# A helical minibinder on a ferritin/DPS domain-containing protein

The surface this binder covers is a mostly helical patch on its target, a ferritin/DPS domain-containing protein. Small and branched nonpolar side chains lie along one target helix, with charged residues around them, and a neighboring helix and its adjoining loop extend the patch.

Target sequence: MTSTLTKSPITSTLGTAEQKAVGIVLQDALADLIDLSLLGKQAHWNVVGPHFRALHLQLDELVDAARGFVDAVAERAAALGVSPDGRLATVAATSGLPEFPTGYVADAEVVTAIVTTLDTAVRRMRERIDATDTADPVTQDLFIEITAELEKQRWMFQAQS

Starting binder, 84 residues: QDDLAEDLEALEELLKKIKAAASSSGKSKSDKKEIKRLIALASYDAKLLLRRAEDSSSDGSFSPDDIEFLKSILKELEEIDKKQ

Folding the sequences together gives this model.
């Protein structure tokens, strides 16, 4: 019913070209992080095996971190005057993370899958850190914070392999 | 589709800014460094959009013209970068 605004109602301290370009980077990160939160819950529900309880709890810690970063990235986009898009169809079309297996997944296999996913997420985040280095150091700083946590999570999962 | 058109416009505007800055005379070292940084941002976005275009070309989200445009932008950015 209500028409969508084609021009942002929010102004930014960046120039218009930089604002829109950084917005593309932020939107790409947003899709990955939403996907990470969803596949973390998928693993949390479906892990089986002798290390079930440790992984069950640890996966929810990953999900909590990812959801916090989803909000931070979306709000950074909004603060720049770029409308964030967290819709499921957009995430499915644009996330760069590998698919998580369907059905029950053995605990060792969950560890392997999550470490592989975090490797992909970290690599992509480090590319975004480089892309925003001077153009928007405030956004870069956010990506650095996220990347540090993802690398920490990766180590904590890998230590169980 | 509307998001794609906006993204392509944003990239085109950034490329125009880079080209204007790169062709100006009397650039300082700070100016050249800023141009290289904008190239990095534009290159990231162009590569991202091209990857999406090549992944979804069969569904018609990106036209062949969009793909050629993105490839042209990347080549042009590489050439500008080498001159800085």

The binder's first helix runs past the target's A17, E18, K20 and I24. Its second reaches from the target's T134 across A21, V25 and A131 to D28. All structures here are computer models, and every binding outcome is a prediction drawn from them, not a measurement.

Each candidate makes one replacement in the binder and is compared with the baseline, the best design up to that point.

## Facing the target's K20, I24 and D28

We begin with A to E at position 10, in the binder's first helix, where the alanine rests against the target's K20. Swapped into the baseline, this replacement is predicted to impair binding severely. The model finds no reliable placement for the binder, so there are no new contacts to inspect. Glutamate could in principle pair with lysine, but it may need more room than this spot offers.

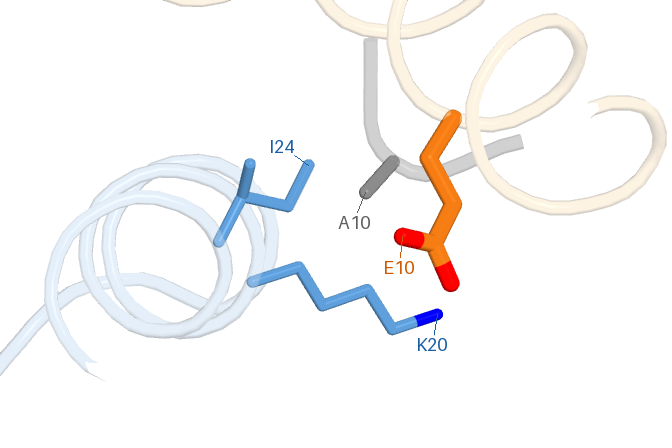
A to E at position 10 near the target's K20 and I24, with the old side chain in gray, the new one in orange and target residues in blue. These views use one predicted model apiece and draw its polar contacts as dashes; a bond that most other predictions lack is treated as absent in the text.

On the second helix, L to R at position 48 replaces a leucine that lies against the target's D28. The modelled variant associates far less readily than the baseline, and its position on the target is uncertain. An opposite charge nearby is again no guarantee of a good fit. Perhaps the long, charged arginine cannot supply the compact nonpolar packing of leucine.

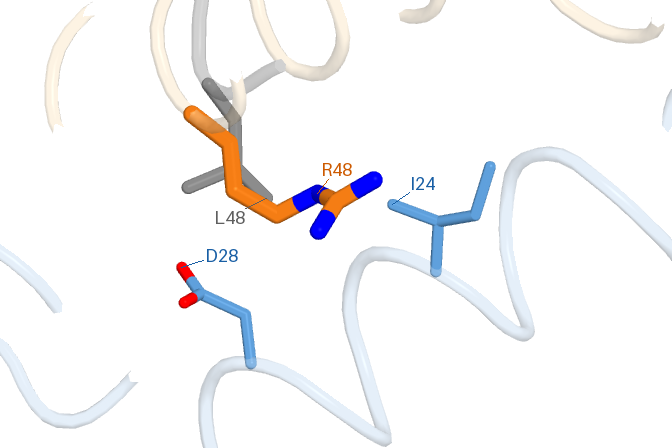
L to R at position 48, with the target's I24 and D28.

L to I at position 48 changes the same leucine beside the target's D28. It yields a binder expected to grip the target about as firmly as the baseline, so leucine stays. Isoleucine touches both I24 and D28 of the target, while the binder's K17 stops packing against the target's E18. Together with the arginine result, this suggests that a medium-sized hydrophobic side chain matters more than its exact branching.

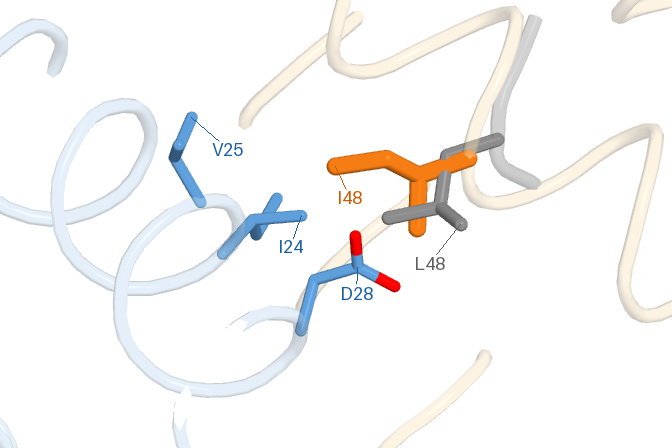
L to I at position 48, with the target's I24, V25 and D28.

A to Q at position 10 returns to the alanine against the target's K20. In the baseline, this replacement weakens predicted binding, and no dependable bound arrangement emerges. Glutamine is about the size of glutamate but neutral, so negative charge alone cannot account for the trouble at this position.

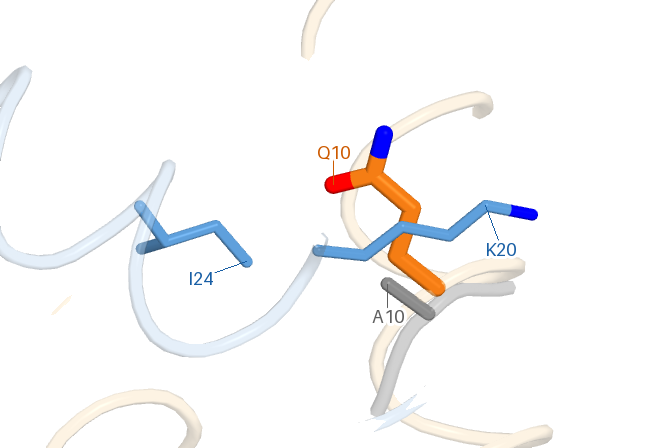
A to Q at position 10, with the target's K20 and I24.

A to D at position 10 puts a shorter acid in place of that alanine beside the target's K20. This variant is predicted to associate less readily than the baseline, again without a trustworthy placement. Glutamate, glutamine and aspartate are all larger and more polar than alanine, and all favor a helix less. Any of these properties could contribute, and alanine remains in the baseline.

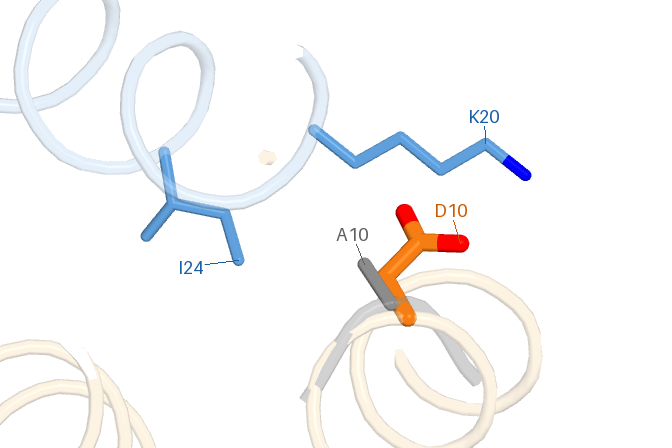
A to D at position 10, with the target's K20 and I24.

## The binder's N-terminal region and the middle of its second helix

D to H at position 3 changes a first-helix aspartate that sits close to the target's D85, an acid facing an acid. The resulting binder is predicted to grip more firmly and becomes the baseline. Histidine makes only glancing contact with D85. The likely benefit is relief from charge repulsion, since histidine is mostly uncharged at neutral pH.

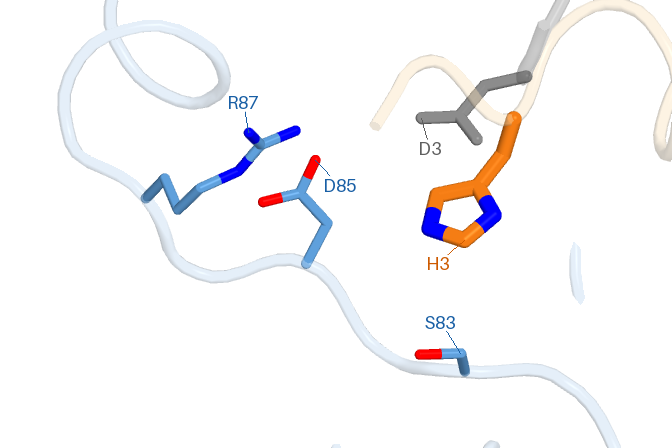
D to H at position 3, with the target's S83, D85 and R87.

D to A at position 45 concerns a second-helix aspartate pressed against the target's I24. Added to the baseline, it boosts predicted binding and is carried forward alongside H3. Alanine keeps the I24 contact. Elsewhere, the binder's L11 now meets the target's I24, its L14 meets E18, and its Y44 forms a hydrogen bond to E127. In exchange, the binder's E13 loses its salt bridge to the target's K20, and its R52 lets go of D28 and T94.

Burying a carboxylate against a nonpolar side chain strips away water without supplying a polar partner. Alanine probably avoids that cost and lets the helices settle around the target's I24.

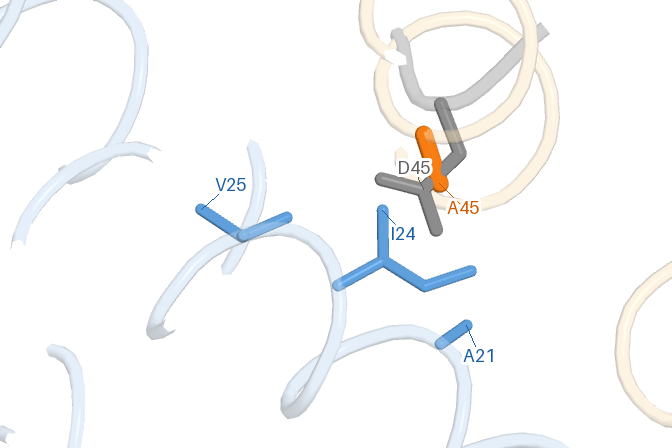
D to A at position 45, with the target's A21, I24 and V25.

Q to D at position 1 alters the binder's N-terminal residue, which in the baseline forms a hydrogen bond with the target's R87. The variant is computed to associate about as readily as the baseline and is not kept. Aspartate finds no lasting contact. The binder's R37 also loses its salt bridge to the target's D133, and its E34 approaches the like-charged E18. Chain ends are often mobile, which may explain why the terminal hydrogen bond counts for little.

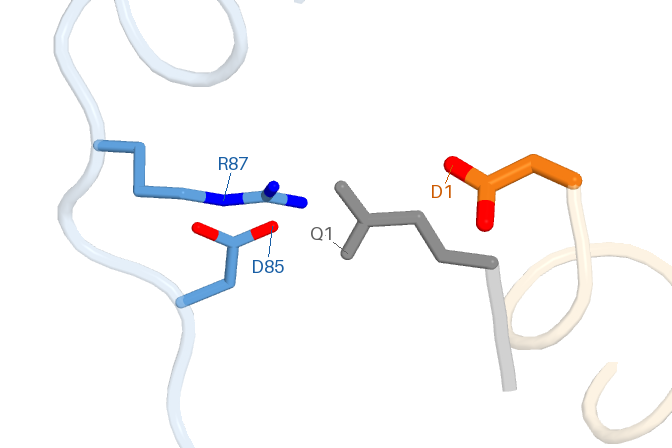
Q to D at position 1, with the target's D85 and R87.

E to R at position 12 reverses the charge of a first-helix residue that has no persistent contact with the target. The modelled binder grips about as firmly as before, and the baseline stands. Arginine also stays clear of the target, suggesting that this position lies outside the working interface.

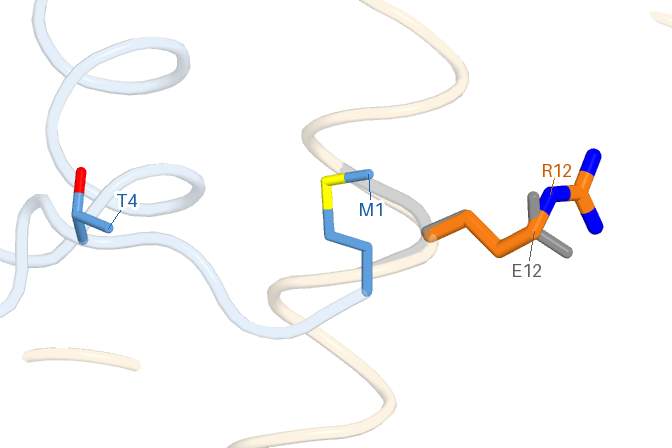
E to R at position 12, with the target's M1 and T4.

## Between the target's helices, and the binder's tip

L to M at position 41 changes a second-helix leucine that sits on the target's A21 and V22. Placed in the baseline, this replacement is predicted to impair binding, so leucine is retained. Methionine touches the target's E18, A21 and A135 but no longer V22, while the binder's R52 regains the target's T94. A slender, flexible side chain may fill this space less snugly, even though it reaches farther.

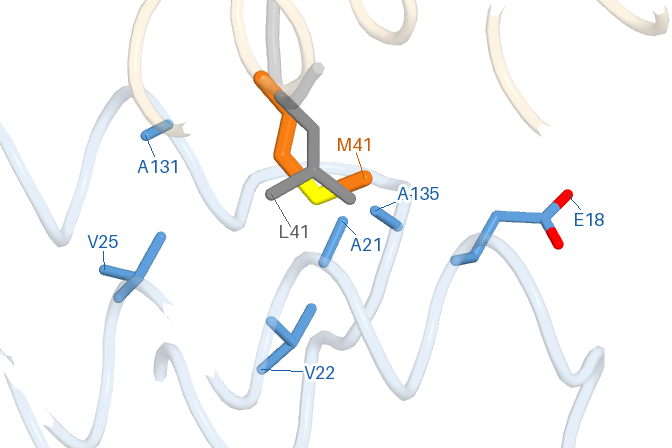
L to M at position 41, with the target's E18, A21, V22, V25, A131 and A135.

Q to R at position 1 revisits the glutamine that bonds to the target's R87. Predicted association is about the same as for the baseline, which keeps its glutamine. Arginine, like aspartate, makes no stable contact. With either charge tolerated, this terminal position seems to contribute little.

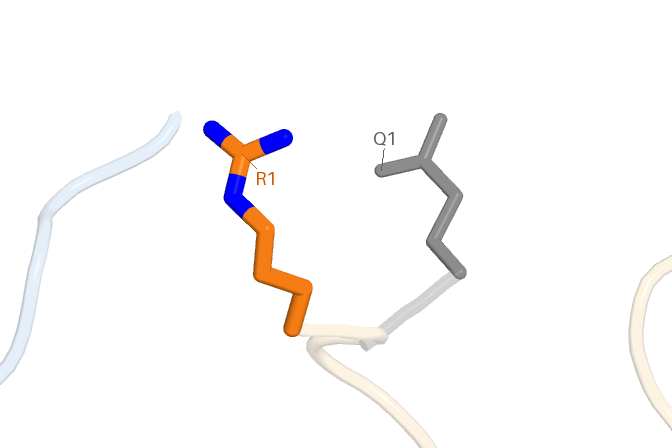
Q to R at position 1, with the old binder laid onto the new pose and no target residue close enough to draw.

L to F at position 41 puts an aromatic ring in place of the leucine on the target's A21 and V22. It yields a binder expected to grip more firmly, and F41 joins H3 and A45 in the baseline. Phenylalanine keeps both contacts and extends to the target's A131 and A135. The binder's L38 and R52 pick up the target's T134 and T94 respectively, although hydrogen bonds from its R37 to T134 and its Y44 to E127 disappear.

The small target side chains here appear to leave a hollow that a broad, rigid ring can fill. Methionine is also hydrophobic, so shape is probably what separates the two replacements.

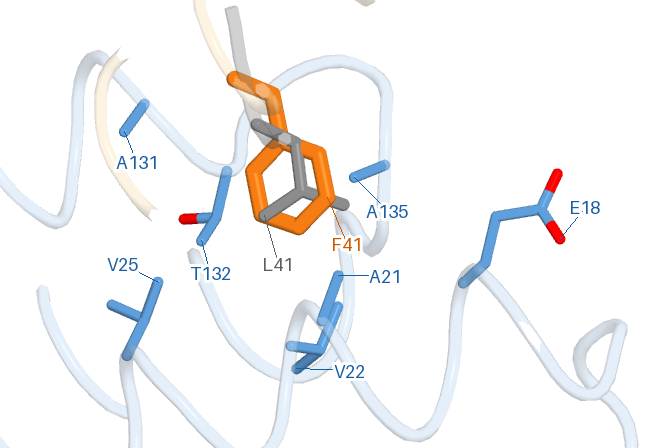
L to F at position 41, with the target's E18, A21, V22, V25, A131, T132 and A135.

Y to R at position 44 acts one helical turn along, where the binder's tyrosine lies against the target's V25, E127, R128 and A131. Swapped into the baseline, it sharply reduces predicted binding and is set aside. The binder shifts on the target, with arginine touching D130 and A131 and forming a hydrogen bond to the D130 backbone. The binder's L11 leaves the target's I24, its L38 leaves T134, and its R51 loses a salt bridge to D28.

New contacts from the binder's R37 to the target's T134 and from F41 to E18 evidently do not compensate. The tyrosine ring probably anchors the binder by spanning both target helices.

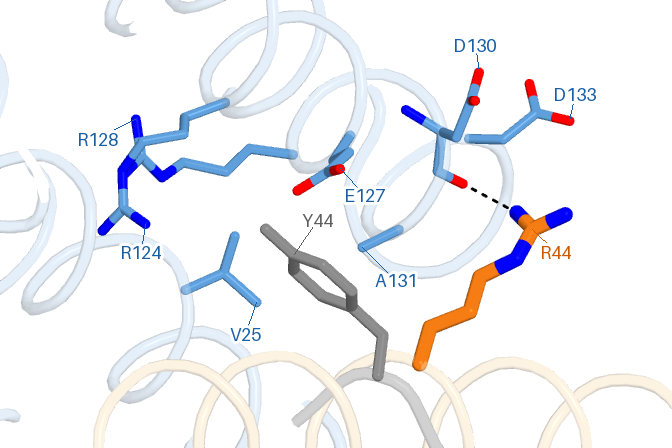
Y to R at position 44, with the target's V25, R124, E127, R128, D130, A131 and D133.

## Around the target's E18

K to R at position 17 exchanges one positive side chain for another on the first helix, where lysine forms a salt bridge with the target's E18. The variant is predicted to associate about as readily as the baseline, so lysine stays. Arginine merely brushes the target's T16. The binder's L38 gains contact with E18, while its R51 loses the bridge to the target's D28. The lysine's ion pair appears dispensable, perhaps because water competes for charges at the edge of an interface.

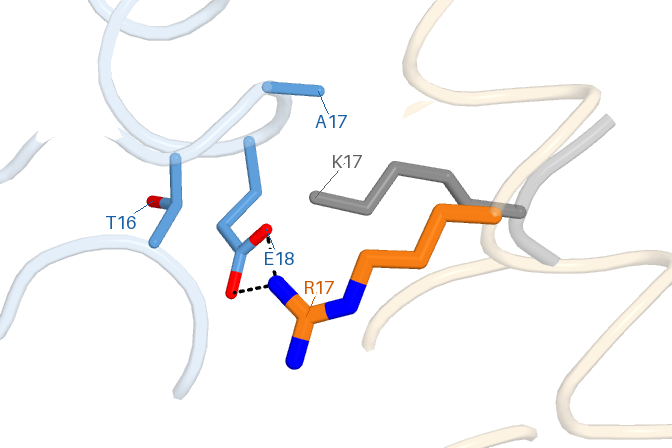
K to R at position 17, with the target's T16, A17 and E18.

L to D at position 14 replaces a first-helix leucine that leans on the target's E18. The resulting binder is predicted to grip far less firmly, and the model cannot place it with confidence. Leucine can cover the hydrocarbon part of a glutamate side chain. Aspartate would give up that packing and bring a like charge close, a plausible reason to keep L14.

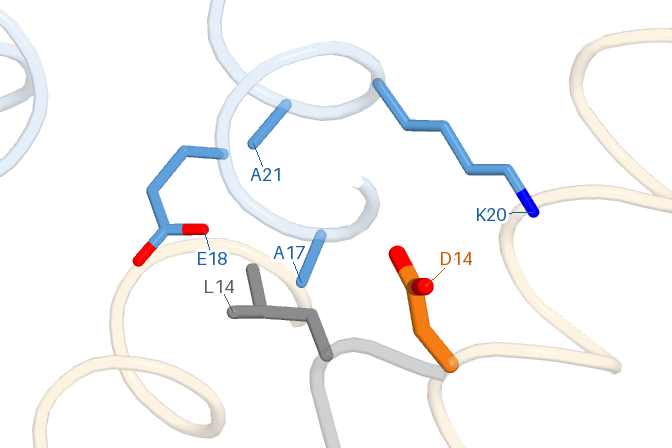
L to D at position 14, with the target's A17, E18, K20 and A21.

## Over the target's I24 and along its T134 loop

A to L at position 45 enlarges the binder's alanine that rests on the target's I24. This replacement lowers predicted binding relative to the baseline, and alanine stays. Leucine reaches the target's A21 as well as I24, but the binder moves. Its L11 and L48 lose I24, and its Y44 loses R128. The new arrangement does bring the binder's H3, F41 and R52 to the target's D85, V25 and D28 respectively.

Leucine probably acts as a wedge that displaces its neighbors. Since alanine fares better than both aspartate and leucine, this position appears to need a side chain that is small as well as nonpolar.

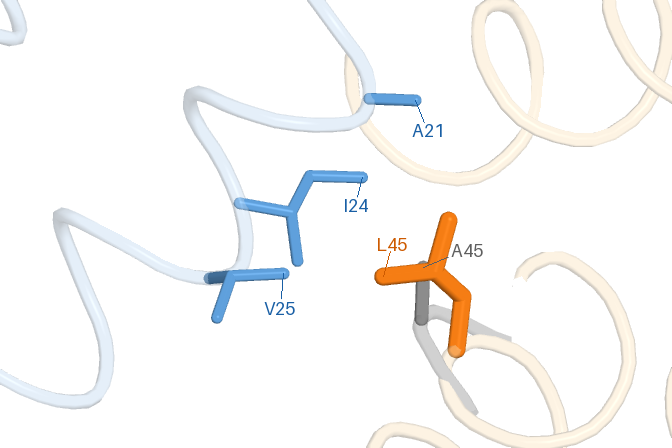
A to L at position 45, with the target's A21, I24 and V25.

R to L at position 37 changes a second-helix arginine that pairs with the target's D133 and lies against T134. The modelled variant associates less readily than the baseline and is not adopted. Leucine only grazes T134. The binder's L38 trades the target's T134 for E18, and its E13 regains a salt bridge to K20. Arginine's reach and positive charge likely suit this polar loop, though the comparison cannot separate the two.

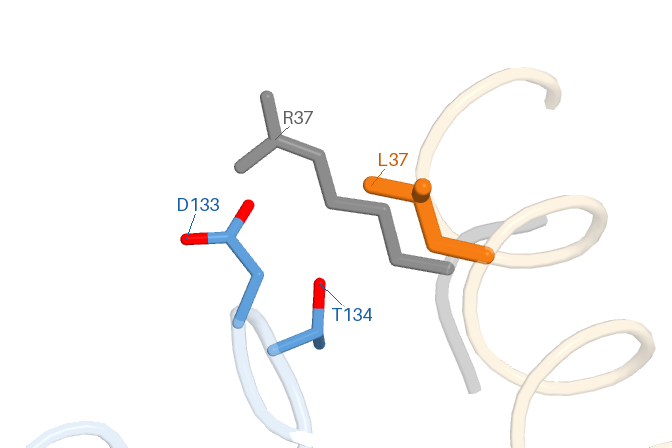
R to L at position 37, with the target's D133 and T134.

D to Q at position 7 removes the charge from a first-helix residue that touches the target's I24. It yields a binder predicted to grip about as firmly, leaving the baseline unchanged. Glutamine keeps the I24 contact. The binder's R51 loses its salt bridge to the target's D28 but also moves away from the like-charged R124, changes that may offset each other. The contacts do not show why losing an acid beside I24 helps at position 45 and not here.

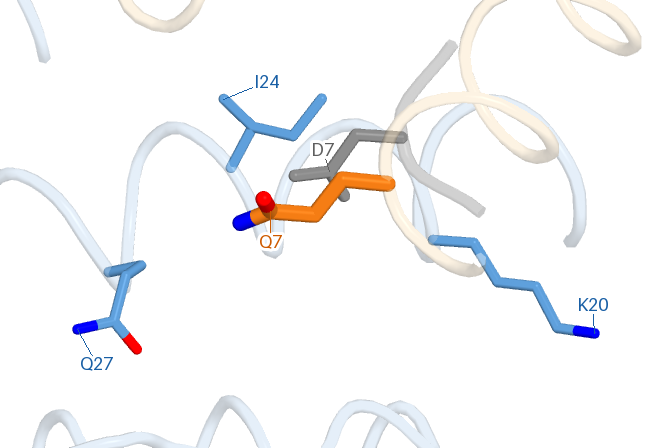
D to Q at position 7, with the target's K20, I24 and Q27.

## What this surface asks of a binder

The best design overall carries D to H at position 3, D to A at position 45 and L to F at position 41. Its predicted binding is far better than that of the starting binder, and its interface is modelled with confidence.

Final binder: QDHLAEDLEALEELLKKIKAAASSSGKSKSDKKEIKRLIAFASYAAKLLLRRAEDSSSDGSFSPDDIEFLKSILKELEEIDKKQ

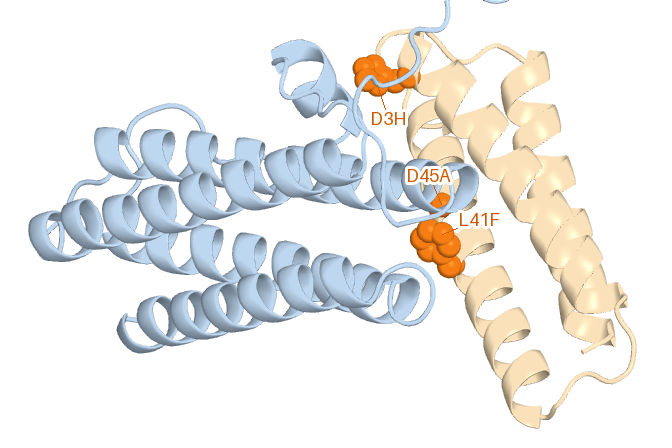
The whole final complex, with the target in pale blue, the binder in pale orange and side chains that differ from the start as orange spheres.

The predictions favor a fitted, largely nonpolar core on the binder's second helix. Position 41 does best with phenylalanine over the target's A21, V22, A131 and A135, and position 44 with a tyrosine reaching from V25 to R128. Position 45 prefers a small alanine against the target's I24, while position 48 accepts leucine or isoleucine. On the first helix, they favor alanine at position 10 against the target's K20 and leucine at position 14 against E18.

Around that core, the models prefer arginine at binder position 37 beside the target's D133, and histidine over aspartate at position 3 near D85. Binder positions 1, 7, 12 and 17 tolerate the replacements tried.

The predictions argue against larger polar residues at binder position 10, an acid at 14, methionine at 41, arginine at 44 or 48, and either an acid or a bulky leucine at 45. A nearby opposite charge on the target is a poor reason to give up a side chain that already fits.